Mutations in an antibody Fv against a cyanobacterial plasmid stabilization protein

The Fv covered a surface of this Cyanophyceae protein made up of a helix, the loop and short helix after it, nearby strands, a turn and the N-terminus. The patch mixes hydrophobic side chains with glutamates and exposed backbone. Every structure and binding outcome here was predicted by computer, and none was measured.

Target: MEVQFSKRAVRFLKKQDAKTADRIRQKILQLQSMLEVEGVIPFNELDIKKLKGQWDGYFRLRIGQIRVIFTVVAGEIEVLLIYDIDVRGSVYE

Starting Fv: VH: EVQLVESGGGLVKPGGSLKLSCAASGFTFDIYQSSWVRQSPEKRLEWVAEVWFNGSKKYYPDTLTGRFTISRDNAKNTLYLEMTSLRSEDTAMYYCASRVSGEYYWGQGTLVTVSA VL: DIVMTQSPSSLAVSVGEKVTMSCRSSQSYSSGNFLGNFLAWFQQKPGQSPKMLIYWASRRASGVPDRFTGSGSGTDFTLTISSVQAEDLAVYYCKQLKPGGTFGGGTKLEIK

Backbone model:
């Protein structure tokens, strides 16, 4: 299984300090590993919410103040967006 | 109330085909991994197919030689097992199952008998 | 496929006794940087469908009594019933919850 990152998600990761970026990567790796093993989104093991409305089919992983918006397509995780809730305005461009 | 209800079992001759269905209700089926598990007359349990919650990956044991196909229709809350080239050793009770971490639901099973 | 070997194949005990049964897998599972004990125990009472008791080697499923304890890691796993009750008459199966993990052959528990 692979994890695909949008250009916007890559830019966010590059702007983070090494400790924060590592925290995000480790949580995404945990998501990947659990999905691979169980074939489900690990709602009970990670802080994940299924999104509704215009975001139907997407999920939000919470890592402290960081939010990761992702979906699962063709057996792969696609990370659409990563943002800090303290900078929420820039996320809704 | 959680329910998984299998149907489509019956008597079939060797070389024949069957399609099993499983109707899910009482839970959010489209976030659960689903599978078919069979139990032989000797009470051995064997998983025969698994599919991710959204249908995007499917798994089969090496021993089944590609004769079985799992699929799901999340809009209808239904799981399917298509079986072809059936053999006498495929005679079993076939259970539908759905799971997430910590929860594992089983149906009551549907009997498939393969006999000349 | 992962082969699961259970022992003993059967045992009989009196109500109130402690029971221990084992499950051994042919290989342990890991995925990426995650090394998990994705081992589950199932109970099947006469005439019923199986029911999960334990997942992830040691976590009790909802509604499972405290007398059921799972332990072990890697390739060696144990289910313990601390004080057997009459309603525990069943066959107990183990399985790794990953694709390719097979069910064990079962341990039949009888009550004297």
């Amino acid at each position: 299984m692979e994890v695909q990152f949008s250009k916007r998600a890559v830019r966010f990761l590059k702007k983070q300090d090494a400790k924060t970026a590592d925290r995000i990567r480790q949580k995404i790796l945990q998501l990947q590993s659990m999905l691979e093993v169980e074939g489900v989104i690990p709602f009970n093991e990670l802080d994940i919410k299924k999104l509704k409305g215009q975001w139907d089919g997407y999920f939000r992983l919470r890592i402290g103040q960081i939010r990761v918006i992702f979906t699962v397509v063709a057996g792969e995780i696609e990370v659409l967006l990563i943002y800090d809730i303290d900078v929420r305005g820039s996320v809704y461009e | 109330e959680v329910q998984l209800v299998e149907s489509g079992g019956g008597l079939v001759k060797p070389g024949g085909s069957l399609k099993l269905s499983c109707a899910a209700s009482g839970f959010t089926f489209d976030i659960y991994q689903s599978s078919w598990v069979r139990q032989s007359p000797e009470k051995r349990l064997e998983w025969v197919a698994e599919v991710w919650f959204n249908g995007s990956k499917k798994y089969y044991p090496d021993t089944l030689t590609g004769r079985f196909t799992i699929s799901r229709d999340n809009a209808k809350n239904t799981l399917y097992l298509e079986m072809t080239s059936l053999r006498s050793e495929d005679t079993a009770m076939y259970y539908c199952a759905s799971r997430v971490s910590g929860e594992y639901y089983w149906g009551q099973g549907t009997l498939v008998t393969v006999s000349a | 496929d992962i082969v699961m070997t259970q022992s003993p194949s059967s045992l009989a005990v009196s109500v109130g006794e402690k029971v221990t049964m084992s499950c051994r897998s042919s290989q342990s599972y890991s995925s990426g940087n995650f090394l998990g004990n994705f081992l589950a125990w199932f109970q099947q009472k006469p005439g019923q469908s199986p029911k999960m008791l334990i997942y992830w080697a040691s976590r009790r499923a909802s509604g499972v009594p405290d007398r059921f304890t799972g332990s072990g890691s890697g390739t060696d796993f144990t289910l313990t019933i601390s004080s057997v009750q009459a309603e525990d008459l069943a066959v107990y199966y183990c399985k790794q919850l990953k694709p390719g993990g097979t069910f064990g052959g079962g341990t039949k528990l009888e009550i004297k």

Binder residues are marked HC (heavy chain) or LC (light chain), and unmarked residues belong to the target. Numbering is sequential along each chain. Each mutant was compared with the parent, the best design up to that point.

1. HC Lys57Arg ranked better and became the parent. The CDR-H2 lysine had only rested against Gly75, whereas arginine also hydrogen-bonded to its backbone. The broad guanidinium group, with its spread of donors, probably suited this exposed turn.

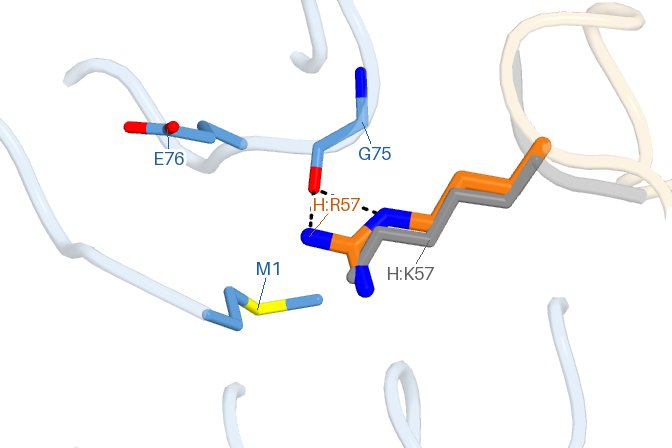
HC Lys57Arg near Met1, Gly75 and Glu76, with the old side chain gray, the new one orange and target residues blue. The close-ups each come from a single predicted structure, whose polar contacts are dashed; the text counts only contacts that most of the models share.

2. LC Phe38Tyr/Pro99Leu also ranked better, and both mutations were kept. The tyrosine extended the old ring's contact with Val37 to Glu38. In CDR-L3, proline had only grazed Val37, while leucine lay against Val37 and Glu38 and made a backbone-to-backbone hydrogen bond with Val37. Unlike proline, leucine has a backbone NH to donate, which may have helped.

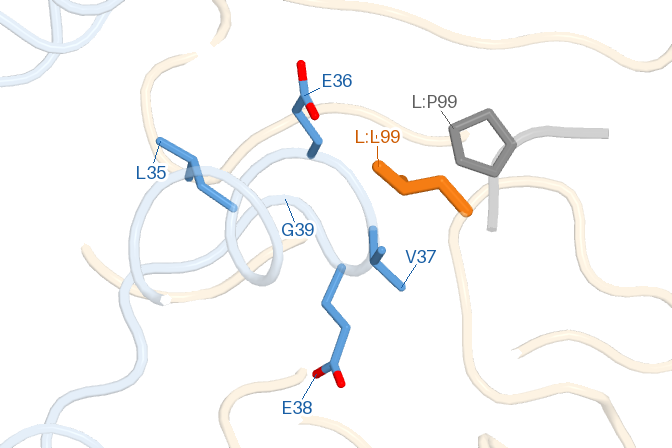
LC Pro99Leu beside the target stretch from Leu35 to Gly39.

3. HC Gln33Gly with LC Tyr38Phe ranked worse. Phenylalanine kept the tyrosine's partners, Val37 and Glu38, but glycine gave up most of the glutamine's contact with Gly39 and Val40. HC Phe53 also lost hold of Leu35 and Gly39. The missing CDR-H1 side chain seemed the likelier cause, though it was not tested alone.

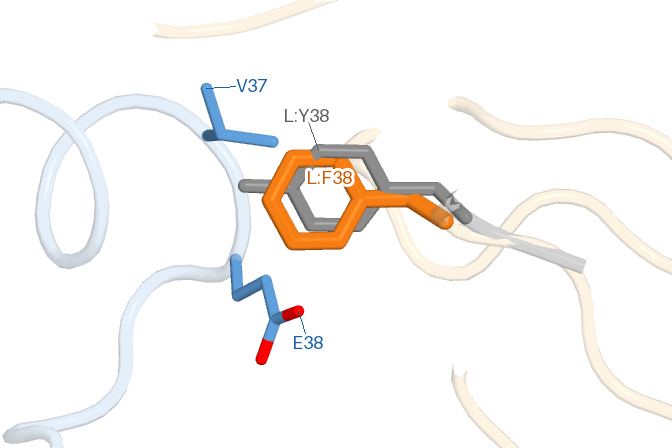
LC Tyr38Phe next to Val37 and Glu38.

4. With HC Phe53Leu/Arg99Lys, the design ranked far worse and could not be placed reliably on the target. The parent's phenylalanine had sat among Leu35, Ile41 and Val72, and its arginine had formed a salt bridge with Glu38. Both replacements were conservative, but leucine may have underfilled the hydrophobic site, or lysine reached the glutamate less well.

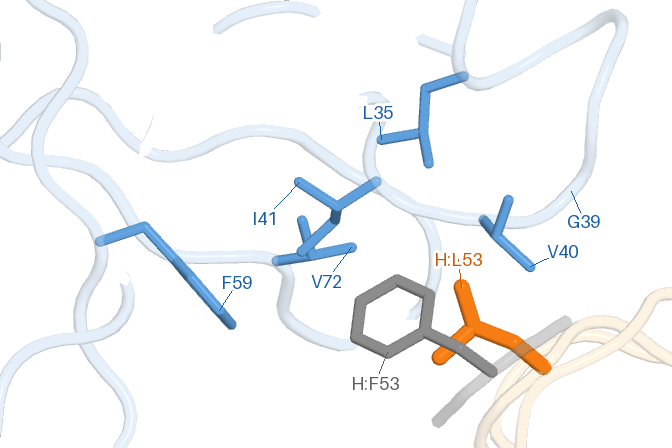
HC Phe53Leu among Leu35, Gly39, Val40, Ile41, Phe59 and Val72.

5. HC Ile31Phe alone ranked far worse, leaving the binding mode uncertain. Isoleucine had leaned on Phe43. Since the replacement was also hydrophobic, the problem was probably the size and rigidity of the ring.

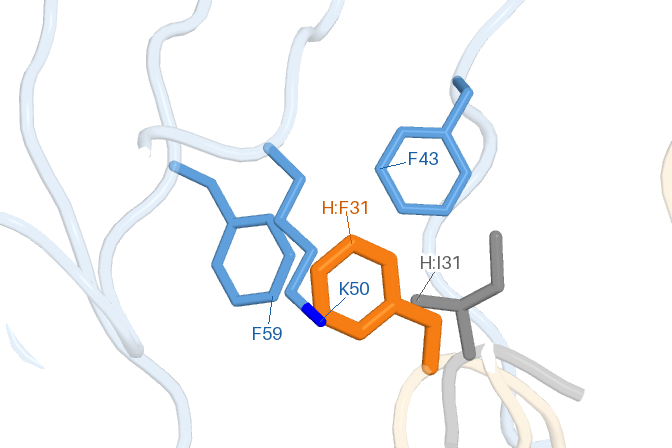
HC Ile31Phe laid onto the parent's pose, near Phe43, Lys50 and Phe59.

6. HC Ile31Glu/Phe53Tyr with LC Leu99Pro ranked far worse, with no dependable model of the complex. It put a charge where isoleucine had met Phe43, added a hydroxyl to a ring in hydrophobic surroundings, and restored proline where leucine had bonded to Val37. Any of these could have hurt.

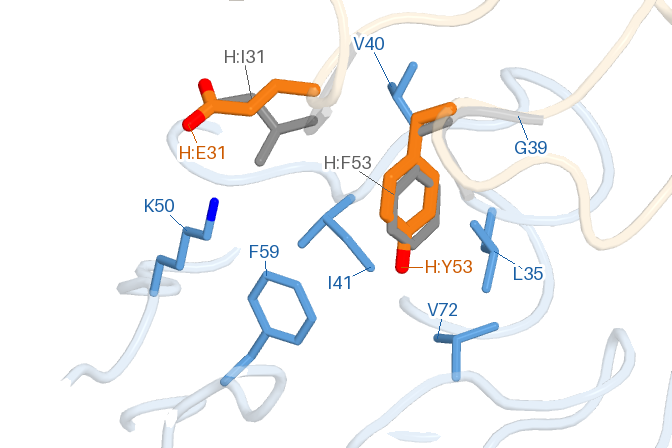
HC Phe53Tyr/Ile31Glu with Leu35, Gly39, Val40, Ile41, Lys50, Phe59 and Val72.

7. The combination of HC Trp52Asn and LC Tyr38His ranked far worse, and its placement was unresolved. Tryptophan had spanned Met1, Leu35, Gly39, Val72 and Gly75, a largely nonpolar area that a small amide would be unlikely to cover. Histidine also shrank the ring that had met Val37 and Glu38.

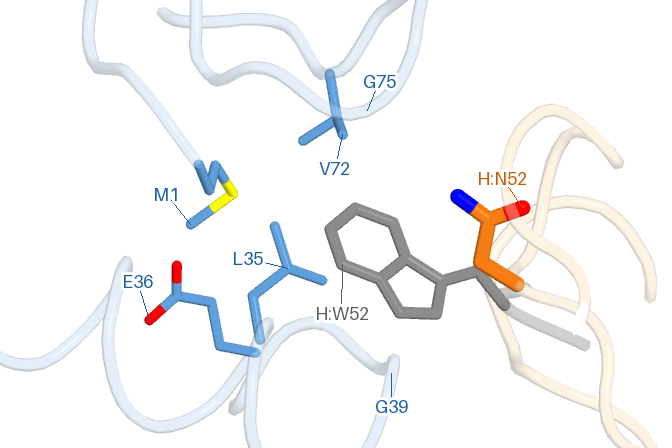
HC Trp52Asn laid onto the parent's pose, with Met1, Leu35, Glu36, Gly39, Val72 and Gly75.

8. HC Gln33Leu/Ser56Asp ranked better and was carried forward. Leucine kept the glutamine's contacts with Gly39 and Val40, offering them a wholly nonpolar side chain. Serine had hydrogen-bonded to the Gly75 backbone, and aspartate bonded to the backbone of both Ala74 and Gly75, as suits a carboxylate facing a turn's NH groups. Meanwhile, HC Phe53 traded Leu35 and Gly39 for Phe59.

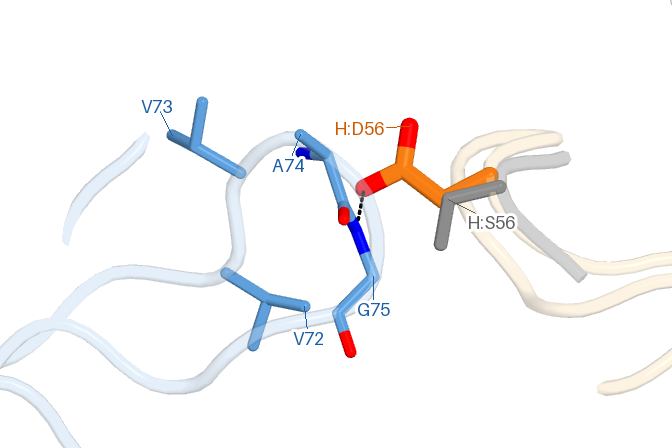
HC Ser56Asp beside Val72, Val73, Ala74 and Gly75.

9. HC Trp52Arg with LC Leu97Asn ranked far worse and gave no trustworthy binding position. The leucine had only brushed Glu38, while the tryptophan had covered Met1, Leu35, Val72 and Gly75. Suspicion therefore fell on exchanging that flat ring system for a flexible, charged chain.

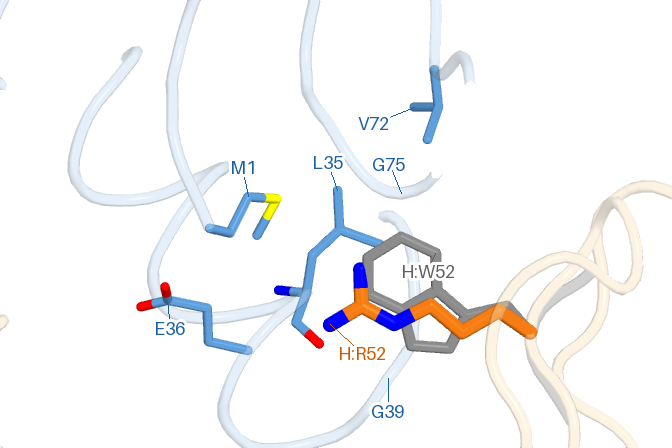
HC Trp52Arg laid onto the parent's pose, with Met1, Leu35, Glu36, Gly39, Val72 and Gly75.

10. HC Ile31Leu/Gly102Ser with LC Phe34Tyr ranked better, and all three passed into the new parent. Leucine added Phe59 to the isoleucine's partners, by then Phe43 and Lys50, perhaps because it branches farther from the backbone. LC Phe34 had lacked a stable contact, but tyrosine lay along Met34, Val37 and Glu38, hydrogen-bonded to Glu38, and bonded to Ser33 through its own backbone. HC position 102 had no lasting target contact in either form. The separate contributions were unknown.

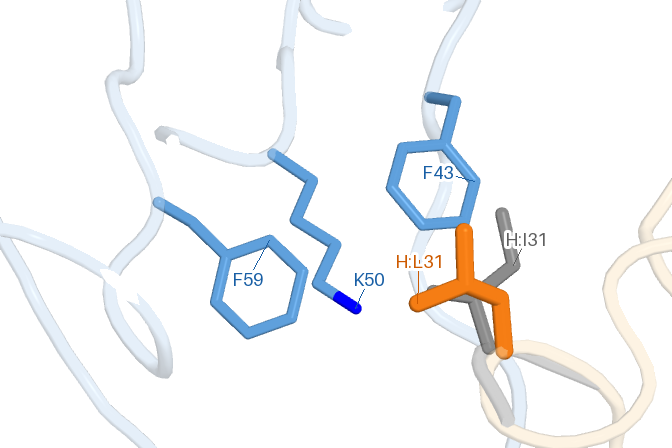
HC Ile31Leu near Phe43, Lys50 and Phe59.

11. HC Trp52Phe/Asp56Gly with LC Leu99Arg ranked far worse. The smaller ring kept Met1 but exchanged Leu35, Val72 and Gly75 for Glu36 and Gly39. Glycine lost the aspartate's hydrogen bonds to the turn, and arginine kept none of the leucine's hold on Val37, Glu38 and Gly39.

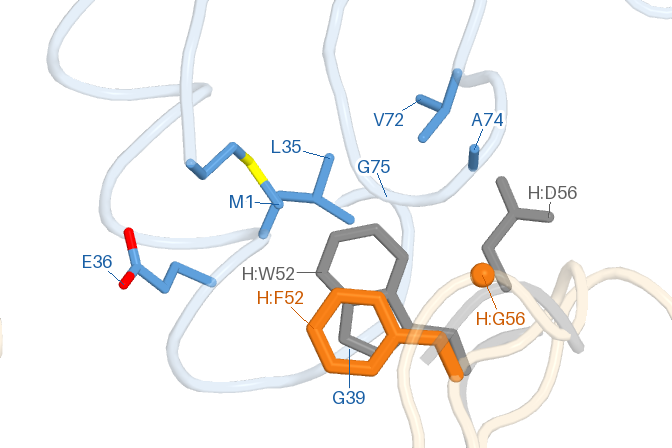
HC Trp52Phe/Asp56Gly with Met1, Leu35, Glu36, Gly39, Val72, Ala74 and Gly75.

12. The single mutation HC Arg57Tyr ranked far worse. Tyrosine still touched Gly75 but lost the backbone hydrogen bond and the contact with Met1. Lysine had lacked these too, suggesting that arginine's combination of reach and hydrogen bonding mattered.

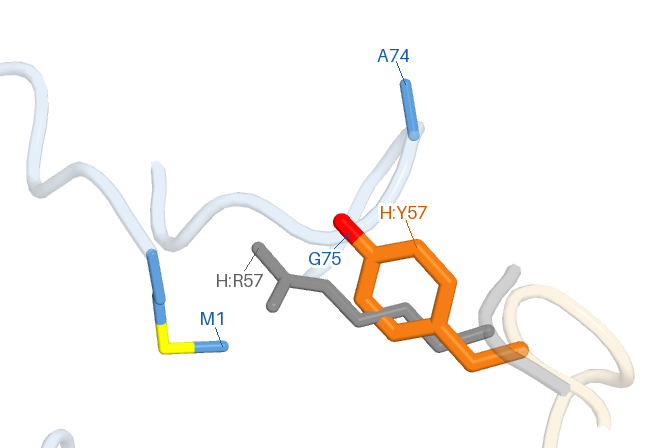
HC Arg57Tyr near Met1, Ala74 and Gly75.

13. LC Tyr29Leu/Leu99Pro ranked worse. Both positions let go of Val37: the new leucine made no stable contact, and proline kept Glu38 and Gly39 but lost the backbone hydrogen bond. A new salt bridge from HC Arg57 to Glu36 apparently did not compensate.

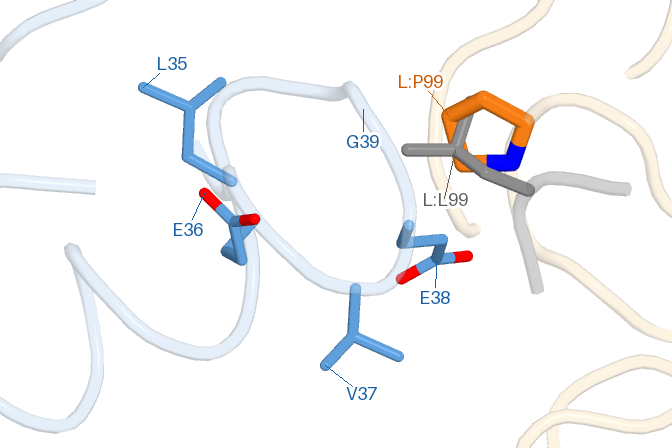
LC Leu99Pro beside the target stretch from Leu35 to Gly39.

14. Pairing HC Leu33Gly with LC Tyr34Ile gave a mutant that ranked far worse. Glycine lost Val40 and hardly reached Gly39. Isoleucine, with neither ring nor hydroxyl, gave up the tyrosine's contacts along the helix and only skimmed Gln30. Both mutations probably left part of the surface uncovered.

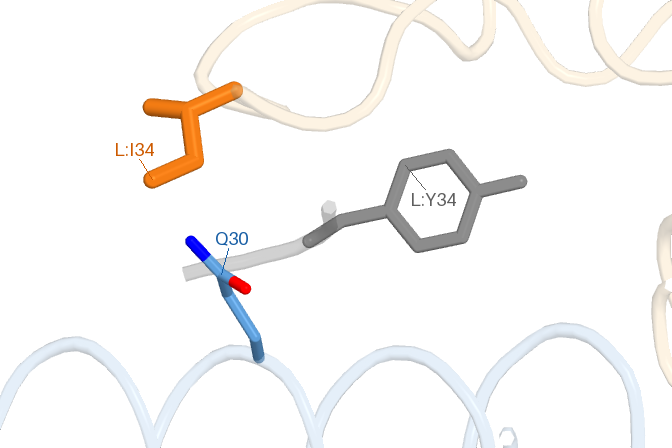
LC Tyr34Ile near Gln30, with the parent laid onto the mutant's pose.

15. HC Leu31Gln/Ser101Trp with LC Leu35Trp ranked worse. Glutamine kept Phe43 but lost Lys50 and Phe59. The CDR-H3 tryptophan lay against Glu38 and Glu45 without the serine's hydrogen bond to Glu45. The CDR-L1 tryptophan retained Met34 but swapped Gln30 and Leu46 for Val37. The added bulk seemed to displace contacts more than add them.

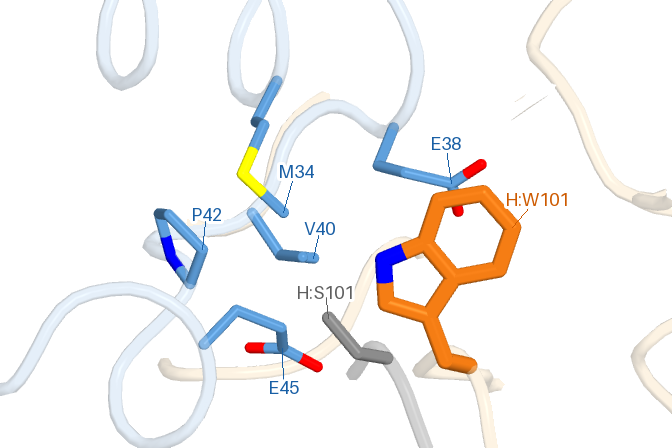
HC Ser101Trp with Met34, Glu38, Val40, Pro42 and Glu45.

16. Reverting with HC Asp56Ser ranked worse. Serine kept the hydrogen bond to Gly75 but not the one to Ala74, and HC Ser101 lost its bond to Glu45. This isolated change supported a contribution from the aspartate in mutant 8.

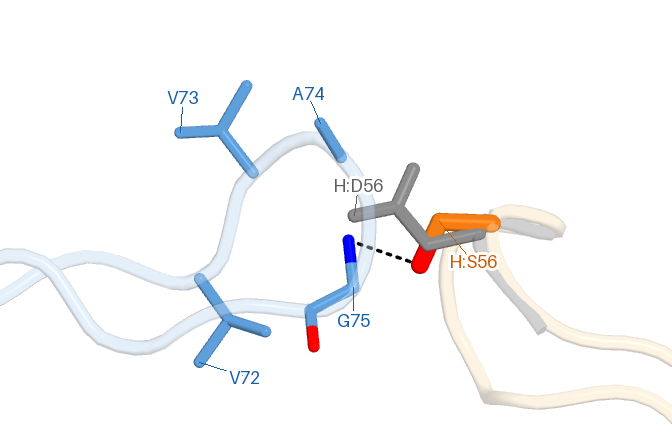
HC Asp56Ser beside Val72, Val73, Ala74 and Gly75.

Mutant 10 was the best design overall. It ranked far better than the start, and its predicted interface was confident. It carried HC Ile31Leu/Gln33Leu/Ser56Asp/Lys57Arg/Gly102Ser and LC Phe34Tyr/Phe38Tyr/Pro99Leu.

Final Fv: VH: EVQLVESGGGLVKPGGSLKLSCAASGFTFDLYLSSWVRQSPEKRLEWVAEVWFNGDRKYYPDTLTGRFTISRDNAKNTLYLEMTSLRSEDTAMYYCASRVSSEYYWGQGTLVTVSA VL: DIVMTQSPSSLAVSVGEKVTMSCRSSQSYSSGNYLGNYLAWFQQKPGQSPKMLIYWASRRASGVPDRFTGSGSGTDFTLTISSVQAEDLAVYYCKQLKLGGTFGGGTKLEIK

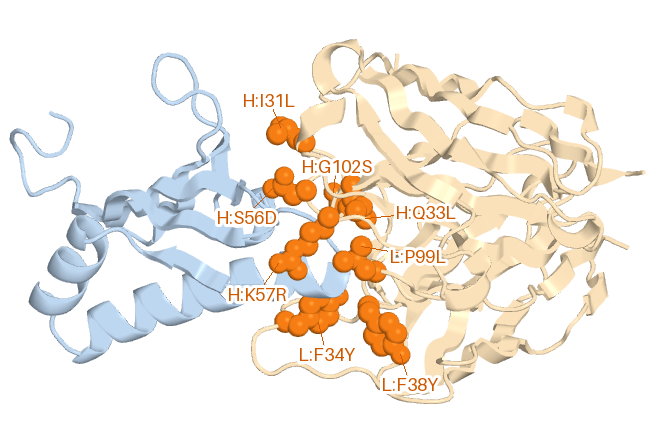
The final complex, with the target pale blue, the binder pale orange and side chains that differ from the start as orange spheres.

For this target, the predictions favored aromatic cover on the hydrophobic patch, with HC Trp52 over Met1, Leu35 and Val72, and HC Phe53 against Ile41, Phe59 and Val72. Beside these, they favored medium aliphatic side chains, HC Leu31 at Phe43 and HC Leu33 at Val40. The Ala74–Gly75 turn was best served by side chains that bonded to its backbone, HC Asp56 and HC Arg57, the two choices with the most direct support.

Around Val37 and Glu38, the preferred designs combined nonpolar cover with hydrogen bonds, through LC Tyr29, LC Tyr34 and LC Leu99. The best model also paired HC Arg99 with Glu38, HC Ser101 with Glu45, and HC Asp30 with Lys50.

The predictions argued most clearly against phenylalanine at HC 31, serine at HC 56 and tyrosine at HC 57. On evidence from combined mutations only, they also disfavored replacing HC Trp52 or HC Phe53, polar residues at HC 31, glycine at HC 33, and proline or arginine at LC 99.